Reshaping a minibinder against benzoyl-CoA oxygenase component B

The starting design is a 63-residue minibinder whose two helices, joined by a loop, lie against a largely helical face of archaeal benzoyl-CoA oxygenase component B. Every structure here is modelled, and every verdict on binding is a prediction rather than a measurement.

Target sequence: MSTRGIKTGKYKKIRKFETPMELPEEYRSLLLKMLFVQADTEFASVEQHRDWQTDAPTAEDRWVLSRIVTDEVRHGLTMIRLLKEFGADGERAIDKLMKRRMGEHTLDAFNYEFKNWAHVCAFTCFVDRVGLYQLESFYECSFAPLARQIPLMLNEEQLHIGFGFNGLRKIIERDDIPGTIEDVQEAVNYWIPKALDMFGNSDSKNAELAQELGIKRWQNEEMRDRYYKEISGLCESLGIDTPPFKSDLGIF

Starting binder: GLSETEVEAEQYIIKYFNDTLEKLFRSFSGDSSSESQQEFIKELEDFVEEVEDFLDNVRDFFQ

A model of the two together, with the target as the first chain:
């Protein structure tokens, strides 16, 4: 199979681009879609957490959650600024983002409210963890403006998923935190299948093309397999059952 | 746990955050005009700047 443009493989160093005007059309179109989805998930997450700054069980939880939400707004703003550089296409993408509501977000996991505190913690631990894999995949993106944003976003996402895991641990271990290990198991059974779907189809042509163009480093199924291995260890450490390796939406 | 005075201060802090976030959500409901996009972006910028400063200023209170 032949490759087009800035293919990887024997060329370890891929040309870096500084503006959307420099991008080949196929690259530009794909990158625009990926930036849109990233922005969409960031703002959807803000929407999902909306009432939890009041309802989180401790003052520290409320402060940390408020900081997490603020980080998500900044991440979304970062994507908006990148989209603005795409001219009219970017402006149309931003317009679409402004109109989206719960139930309309591209990634299914972002279309549901949180049932209880265990759900907040499980989402933060396991759904946001998918975001970490995706951001690492962009680490050396050939679109330099995006690549420059990744180190800070990665650092913040690491802190977020740590909060989520610690939150689940506290529910299980502390009597003063609402919830039970059964609530944790239920939340994990709900969110991990949705998280697994966020990696996309195993045979995604868009993911293949993104890797060929130097936009992202890894294929969907490789990330999903590594993620499942990691979260299986986390579930074991919490003393809960790992949900089966199974697509919620039937996409893998 | 927090003392009674700390509970009142924390309640004020959380109300401020929630009110500021609600203002941001209203901007998400804006129309699609170019002016609405500029206002949307400005609301995001103002939120991040104001709220990050606020959270930094009250950090020690919660930790």
């Amino acid at each position: 199979m032949s490759t087009r443009g800035i293919k990887t493989g024997k060329y370890k160093k891929i040309r870096k681009f500084e503006t959307p005007m420099e991008l080949p059309e196929e690259y530009r179109s794909l990158l625009l879609k990926m930036l849109f989805v990233q922005a969409d998930t960031e703002f959807a997450s803000v929407e999902q957490h909306r009432d939890w700054q009041t309802d989180a069980p401790t003052a520290e939880d409320r402060w940390v959650l408020s900081r997490i939400v603020t980080d998500e707004v900044r991440h979304g703003l970062t994507m908006i600024r990148l989209l603005k550089e795409f001219g009219a296409d970017g402006e149309r993408a931003i317009d679409k983002l402004m109109k989206r509501r719960m139930g309309e977000h591209t990634l299914d996991a972002f279309n549901y409210e949180f049932k209880n505190w265990a759900h907040v913690c499980a989402f933060t631990c396991f759904v946001d963890r998918v975001g970490l894999y995706q951001l690492e995949s962009f680490y050396e993106c050939s679109f330099a403006p995006l690549a420059r944003q990744i180190p800070l976003m990665l650092n913040e996402e690491q802190l977020h998923i740590g909060f989520g895991f610690n939150g689940l641990r506290k529910i299980i271990e502390r009597d003063d935190i609402p919830g039970t290990i059964e609530d944790v198991q239920e939340a994990v059974n709900y969110w991990i299948p949705k998280a697994l779907d966020m990696f996309g189809n195993s045979d995604s042509k868009n993911a293949e093309l993104a890797q060929e163009l130097g936009i992202k480093r890894w294929q969907n199924e490789e990330m999903r397999d590594r993620y499942y291995k990691e979260i299986s260890g986390l579930c074991e450490s919490l003393g809960i059952d790992t949900p089966p390796f199974k697509s919620d939406l039937g996409i893998f | 746990g927090l003392s009674e005075t700390e509970v009142e201060a924390e309640q004020y802090i959380i109300k401020y955050f929630n009110d500021t976030l609600e203002k941001l959500f209203r901007s998400f409901s804006g129309d699609s005009s170019s002016e609405s996009q500029q206002e949307f972006i400005k609301e995001l910028e103002d939120f991040v700047e104001e709220v990050e400063d606020f959270l930094d200023n009250v950090r020690d209170f919660f930790q």

From the binder's first helix, Phe17, Leu21 and Phe25 rest on the target's Val69 and Val46. From the second, Leu44, Val48 and Leu55 cover the target's Leu77, Val73 and Trp63. Binder glutamates 10, 22, 45 and 52 pair with target arginines 62, 50, 81 and 74. Each mutant alters the binder and is compared with the working design, the best so far. Changes come in pairs, so neither one alone can be credited or blamed.

The first mutant, with alanine in place of Ser32 and arginine in place of Glu45, shows greatly reduced predicted binding. No reliable pose emerges, so its contacts cannot be read. Glu45 had formed a salt bridge with the target's Arg81, and an arginine here would plausibly be repelled.

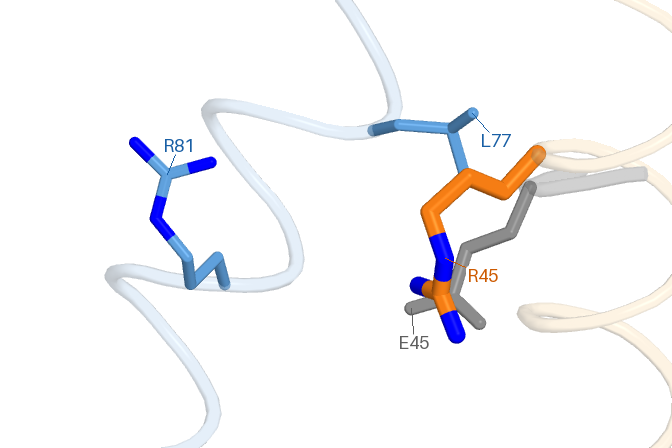
Arginine in place of Glu45 beside target Leu77 and Arg81, with the old side chain gray, the new one orange and target residues blue. Only one of the repeated predictions is pictured each time, with dashes for its possible hydrogen bonds; some don't hold up in repeat predictions, and the text doesn't count them.

With tyrosine in place of Phe17 and leucine in place of Gln37, the design is predicted to be a far worse binder. The pose shifts, and Tyr17 finds no stable partner where phenylalanine touched the target's Gln53, Ser66 and Val69. Leu37 still meets the target's Ile94 but cannot make glutamine's hydrogen bond to the backbone of target Glu91.

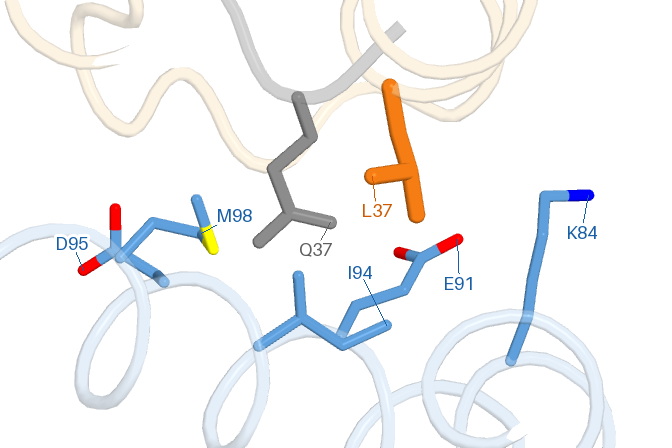
Leucine in place of Gln37, with target Lys84, Glu91, Ile94, Asp95 and Met98.

Given tyrosine in place of Phe17 and lysine in place of Ile41, predicted binding drops steeply. The model cannot place this mutant with confidence. Ile41 had lain against the target's Ile80 and Lys84, where a positive charge may be unwelcome. Both Tyr17 mutants fare badly, which casts suspicion on the added hydroxyl.

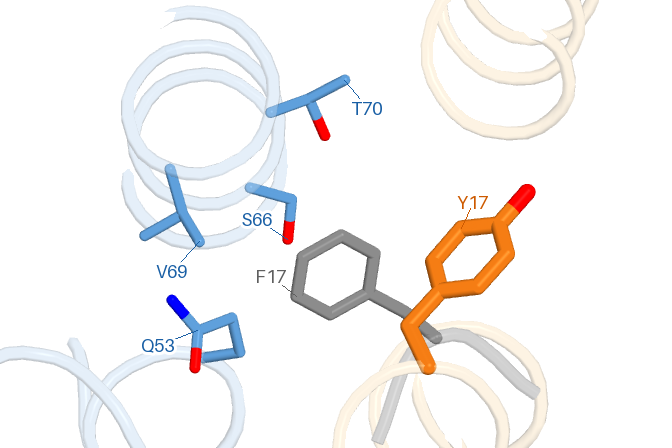
Tyrosine in place of Phe17, laid onto the earlier design's pose, with target Gln53, Ser66, Val69 and Thr70.

The mutant with alanine in place of Asn18 and glutamate in place of Arg59 shows improved predicted binding. Ala18 gives up a hydrogen bond to the target's Thr54, while Glu59 rests on target Trp63 as arginine did. The binder resettles: Phe17 leaves its contacts, and Gln11, Lys15 and Leu21 reach the target's Arg62, Thr54 and Val73. Removing a positive charge near the target's Arg67 may help, as may the new seating. This becomes the working design.

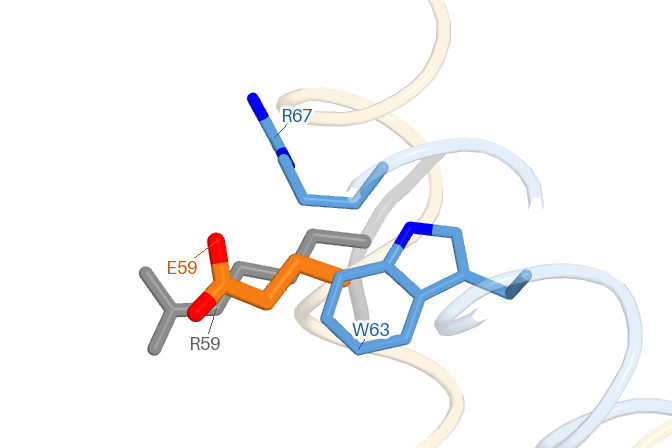
Glutamate in place of Arg59, with target Trp63 and Arg67.

Arginine in place of Glu10, with glutamine in place of Glu45, makes a worse binder in the prediction. Arg10 loses the salt bridge to the target's Arg62 and only grazes target Trp63. Gln45 stays on the target's Leu77 but holds Arg81 by a hydrogen bond instead of a salt bridge. Both changes make the binder more positive opposite arginines, a likely cost.

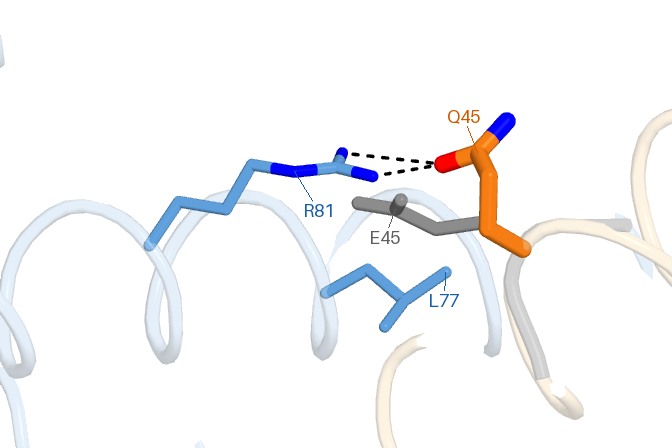
Glutamine in place of Glu45, with target Leu77 and Arg81.

Given tyrosine in place of Ser32 and tryptophan in place of Leu55, modelled binding falls sharply. Tyr32 loses serine's hydrogen bond to the target's Asp95. Trp55 touches the same target residues as leucine, Trp63, Ser66 and Arg67, but the pose moves, perhaps to make room for the larger ring.

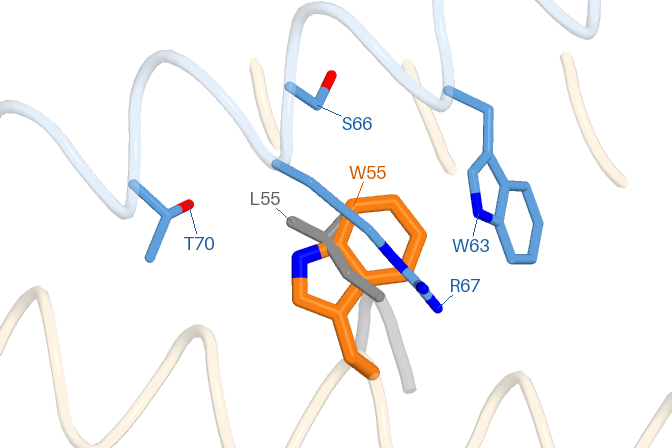
Tryptophan in place of Leu55, with target Trp63, Ser66, Arg67 and Thr70.

Aspartate in place of both Leu21 and Ser32 gives a mutant with much reduced predicted binding. Asp32 gains a salt bridge to the target's Lys99, but Asp21 abandons target Val46 and Val73, and the binder shifts. A charge is probably a poor substitute for leucine against those nonpolar side chains.

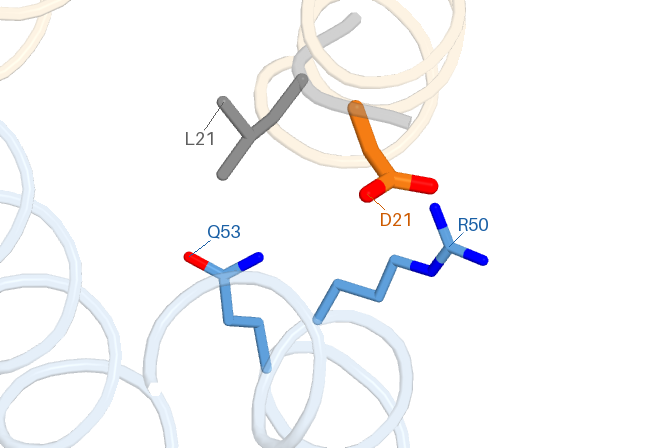
Aspartate in place of Leu21, the old binder laid onto the new pose, with target Arg50 and Gln53.

With methionine in place of Phe25 and valine in place of Glu59, the design is predicted to bind about as well as the working design, which stays. Met25 keeps the target's Phe43 but loses Met98, and Val59 leaves target Trp63. These contacts appear to have some slack.

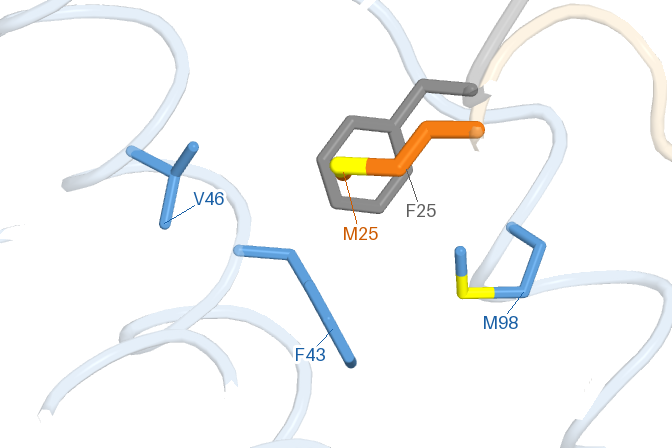
Methionine in place of Phe25, with target Phe43, Val46 and Met98.

Given methionine in place of Gln11 and lysine in place of Ser34, predicted binding drops. Met11 keeps the target's Arg62 and adds Thr54. Lys34, however, merely brushes the target's Lys84 and Glu91, both of which serine hydrogen-bonded. The binder's Gln37 also loses hydrogen bonds, so a disturbed polar network may be responsible.

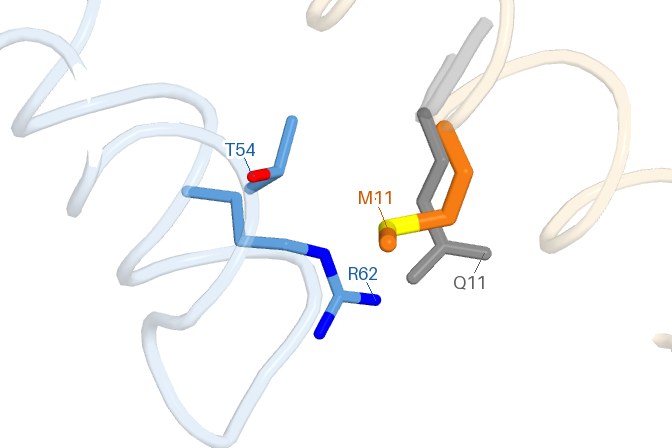
Methionine in place of Gln11, with target Thr54 and Arg62.

The mutant with isoleucine in place of Phe40 and glutamine in place of Leu55 shows greatly reduced predicted binding. Ile40 still meets the target's Met98, and Gln55 adds hydrogen bonds to target Ser66 and Arg67. Those bonds may not repay the loss of leucine's nonpolar surface, and the smaller residue at 40 may also cost something.

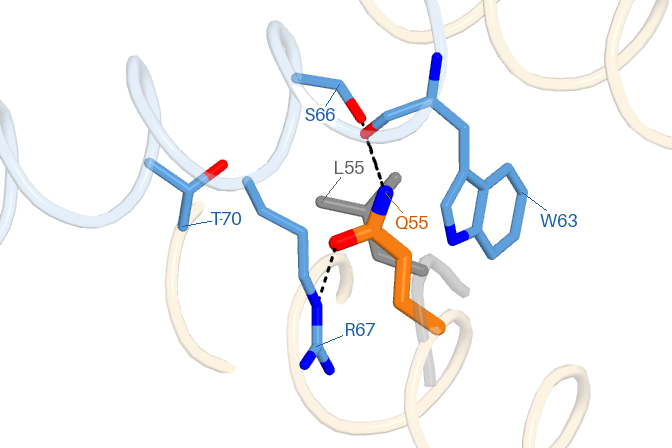
Glutamine in place of Leu55, with target Trp63, Ser66, Arg67 and Thr70.

Glutamine in place of Glu10, with aspartate in place of Gly30, yields a better predicted binder. Gln10 trades the salt bridge for hydrogen bonds to the target's Arg62 and the backbone of Ala59, and also lies against target Trp63. An amide can both donate and accept hydrogen bonds, which may suit this spot. Asp30 pairs with the target's Lys99, which glycine hardly reached. Both changes join the working design.

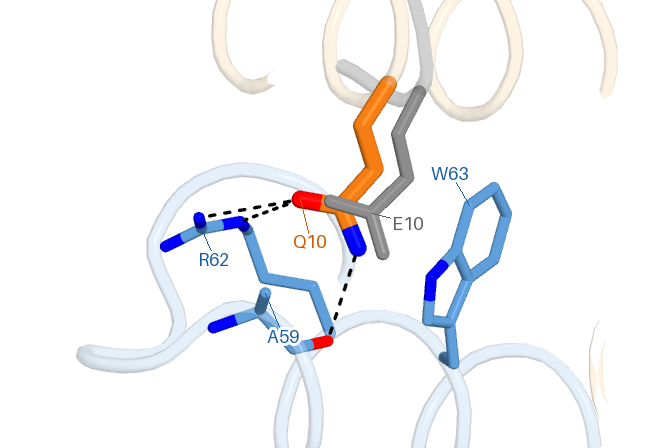
Glutamine in place of Glu10, with target Ala59, Arg62 and Trp63.

Given asparagine in place of Arg26 and threonine in place of Val51, predicted binding stays about level, and neither change is kept. Asn26 removes a like charge near the target's Arg101 but makes no lasting contact. Thr51, similar in shape to valine, sits on target Thr70 as before.

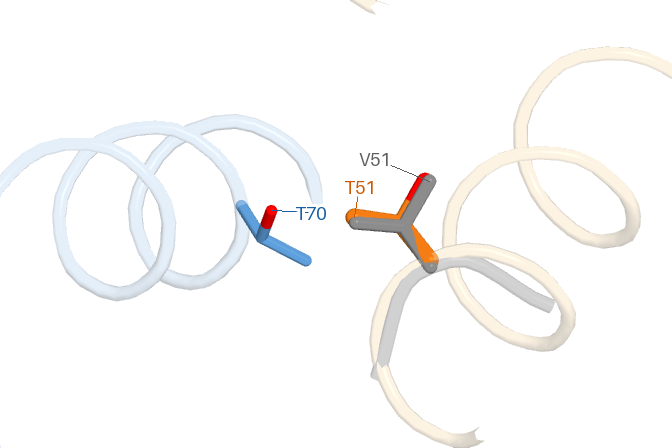
Threonine in place of Val51, with target Thr70.

The mutant with lysine in place of Gln37 and valine in place of Leu55 shows much weaker predicted binding. Lys37 forms salt bridges with the target's Glu91 and Asp95 but loses the backbone hydrogen bond. The shorter Val55 keeps only target Arg67, letting go of Trp63 and Ser66. With larger, polar and shorter replacements all in poor mutants, leucine's shape and nonpolar character both seem to matter.

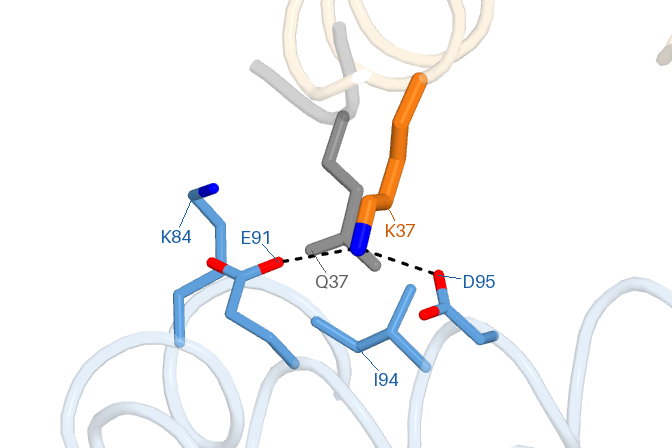
Lysine in place of Gln37, with target Lys84, Glu91, Ile94 and Asp95.

With asparagine in place of Asp30 and glutamate in place of Gln38, the design is modelled as roughly an equal binder, and the working design stays. Asn30 loses the salt bridge to the target's Lys99, while Glu38 replaces a hydrogen bond to target Arg81 with salt bridges to Arg81 and Lys84. The effects may cancel, or both may be small.

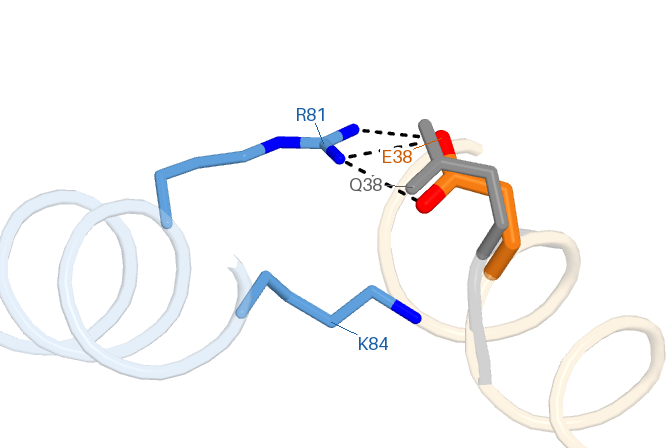
Glutamate in place of Gln38, with target Arg81 and Lys84.

Given glutamine in place of Ile41 and tryptophan in place of Glu59, predicted binding drops. Gln41 keeps the target's Ile80 but no longer lies along Arg81 and Lys84. Trp59 forfeits the salt bridge that Glu59 makes with target Arg67 in the working design. Since Val59 was tolerated earlier, the polar residue at 41 or tryptophan's bulk may matter more than the lost charge.

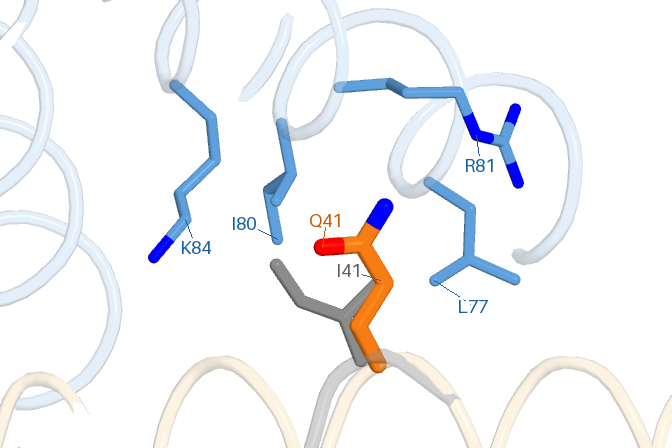
Glutamine in place of Ile41, with target Leu77, Ile80, Arg81 and Lys84.

The best design overall carries Gln10, Ala18, Asp30 and Glu59. It is predicted to bind far better than the start, with a confidently modelled interface.

Final binder: GLSETEVEAQQYIIKYFADTLEKLFRSFSDDSSSESQQEFIKELEDFVEEVEDFLDNVEDFFQ

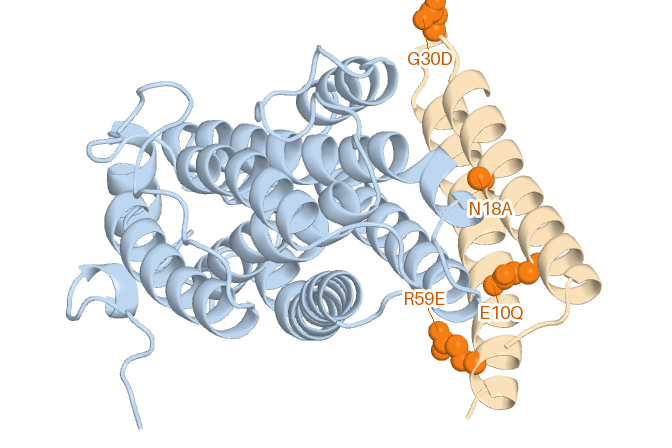
The final complex, with the target pale blue, the binder pale orange and side chains that differ from the start as orange spheres.

Against this target, the predictions favor a nonpolar center with polar, often acidic, edges. The binder's Leu21, Leu44 and Val48 cover target Val73, Ile41 covers Ile80, and Leu55 fits against Trp63, Ser66 and Arg67. Around them, the binder's Glu22, Glu45, Glu52, Glu59 and Asp30 meet the target's Arg50, Arg81, Arg74, Arg67 and Lys99, though not every pairing seems essential. Binder positions 10 and 37 suit glutamines that reach the target backbone, position 34 a hydrogen-bonding serine, and position 18 needs no more than alanine.

With the caution that every change had a partner, the predictions argue against positive charges at binder positions 10, 34, 37, 41 and 45, polar residues at 21 and 41, tyrosine at 17, and replacing Ser32 or Leu55. New salt bridges and hydrogen bonds do not rescue the mutants that give up nonpolar packing at 21 or 55.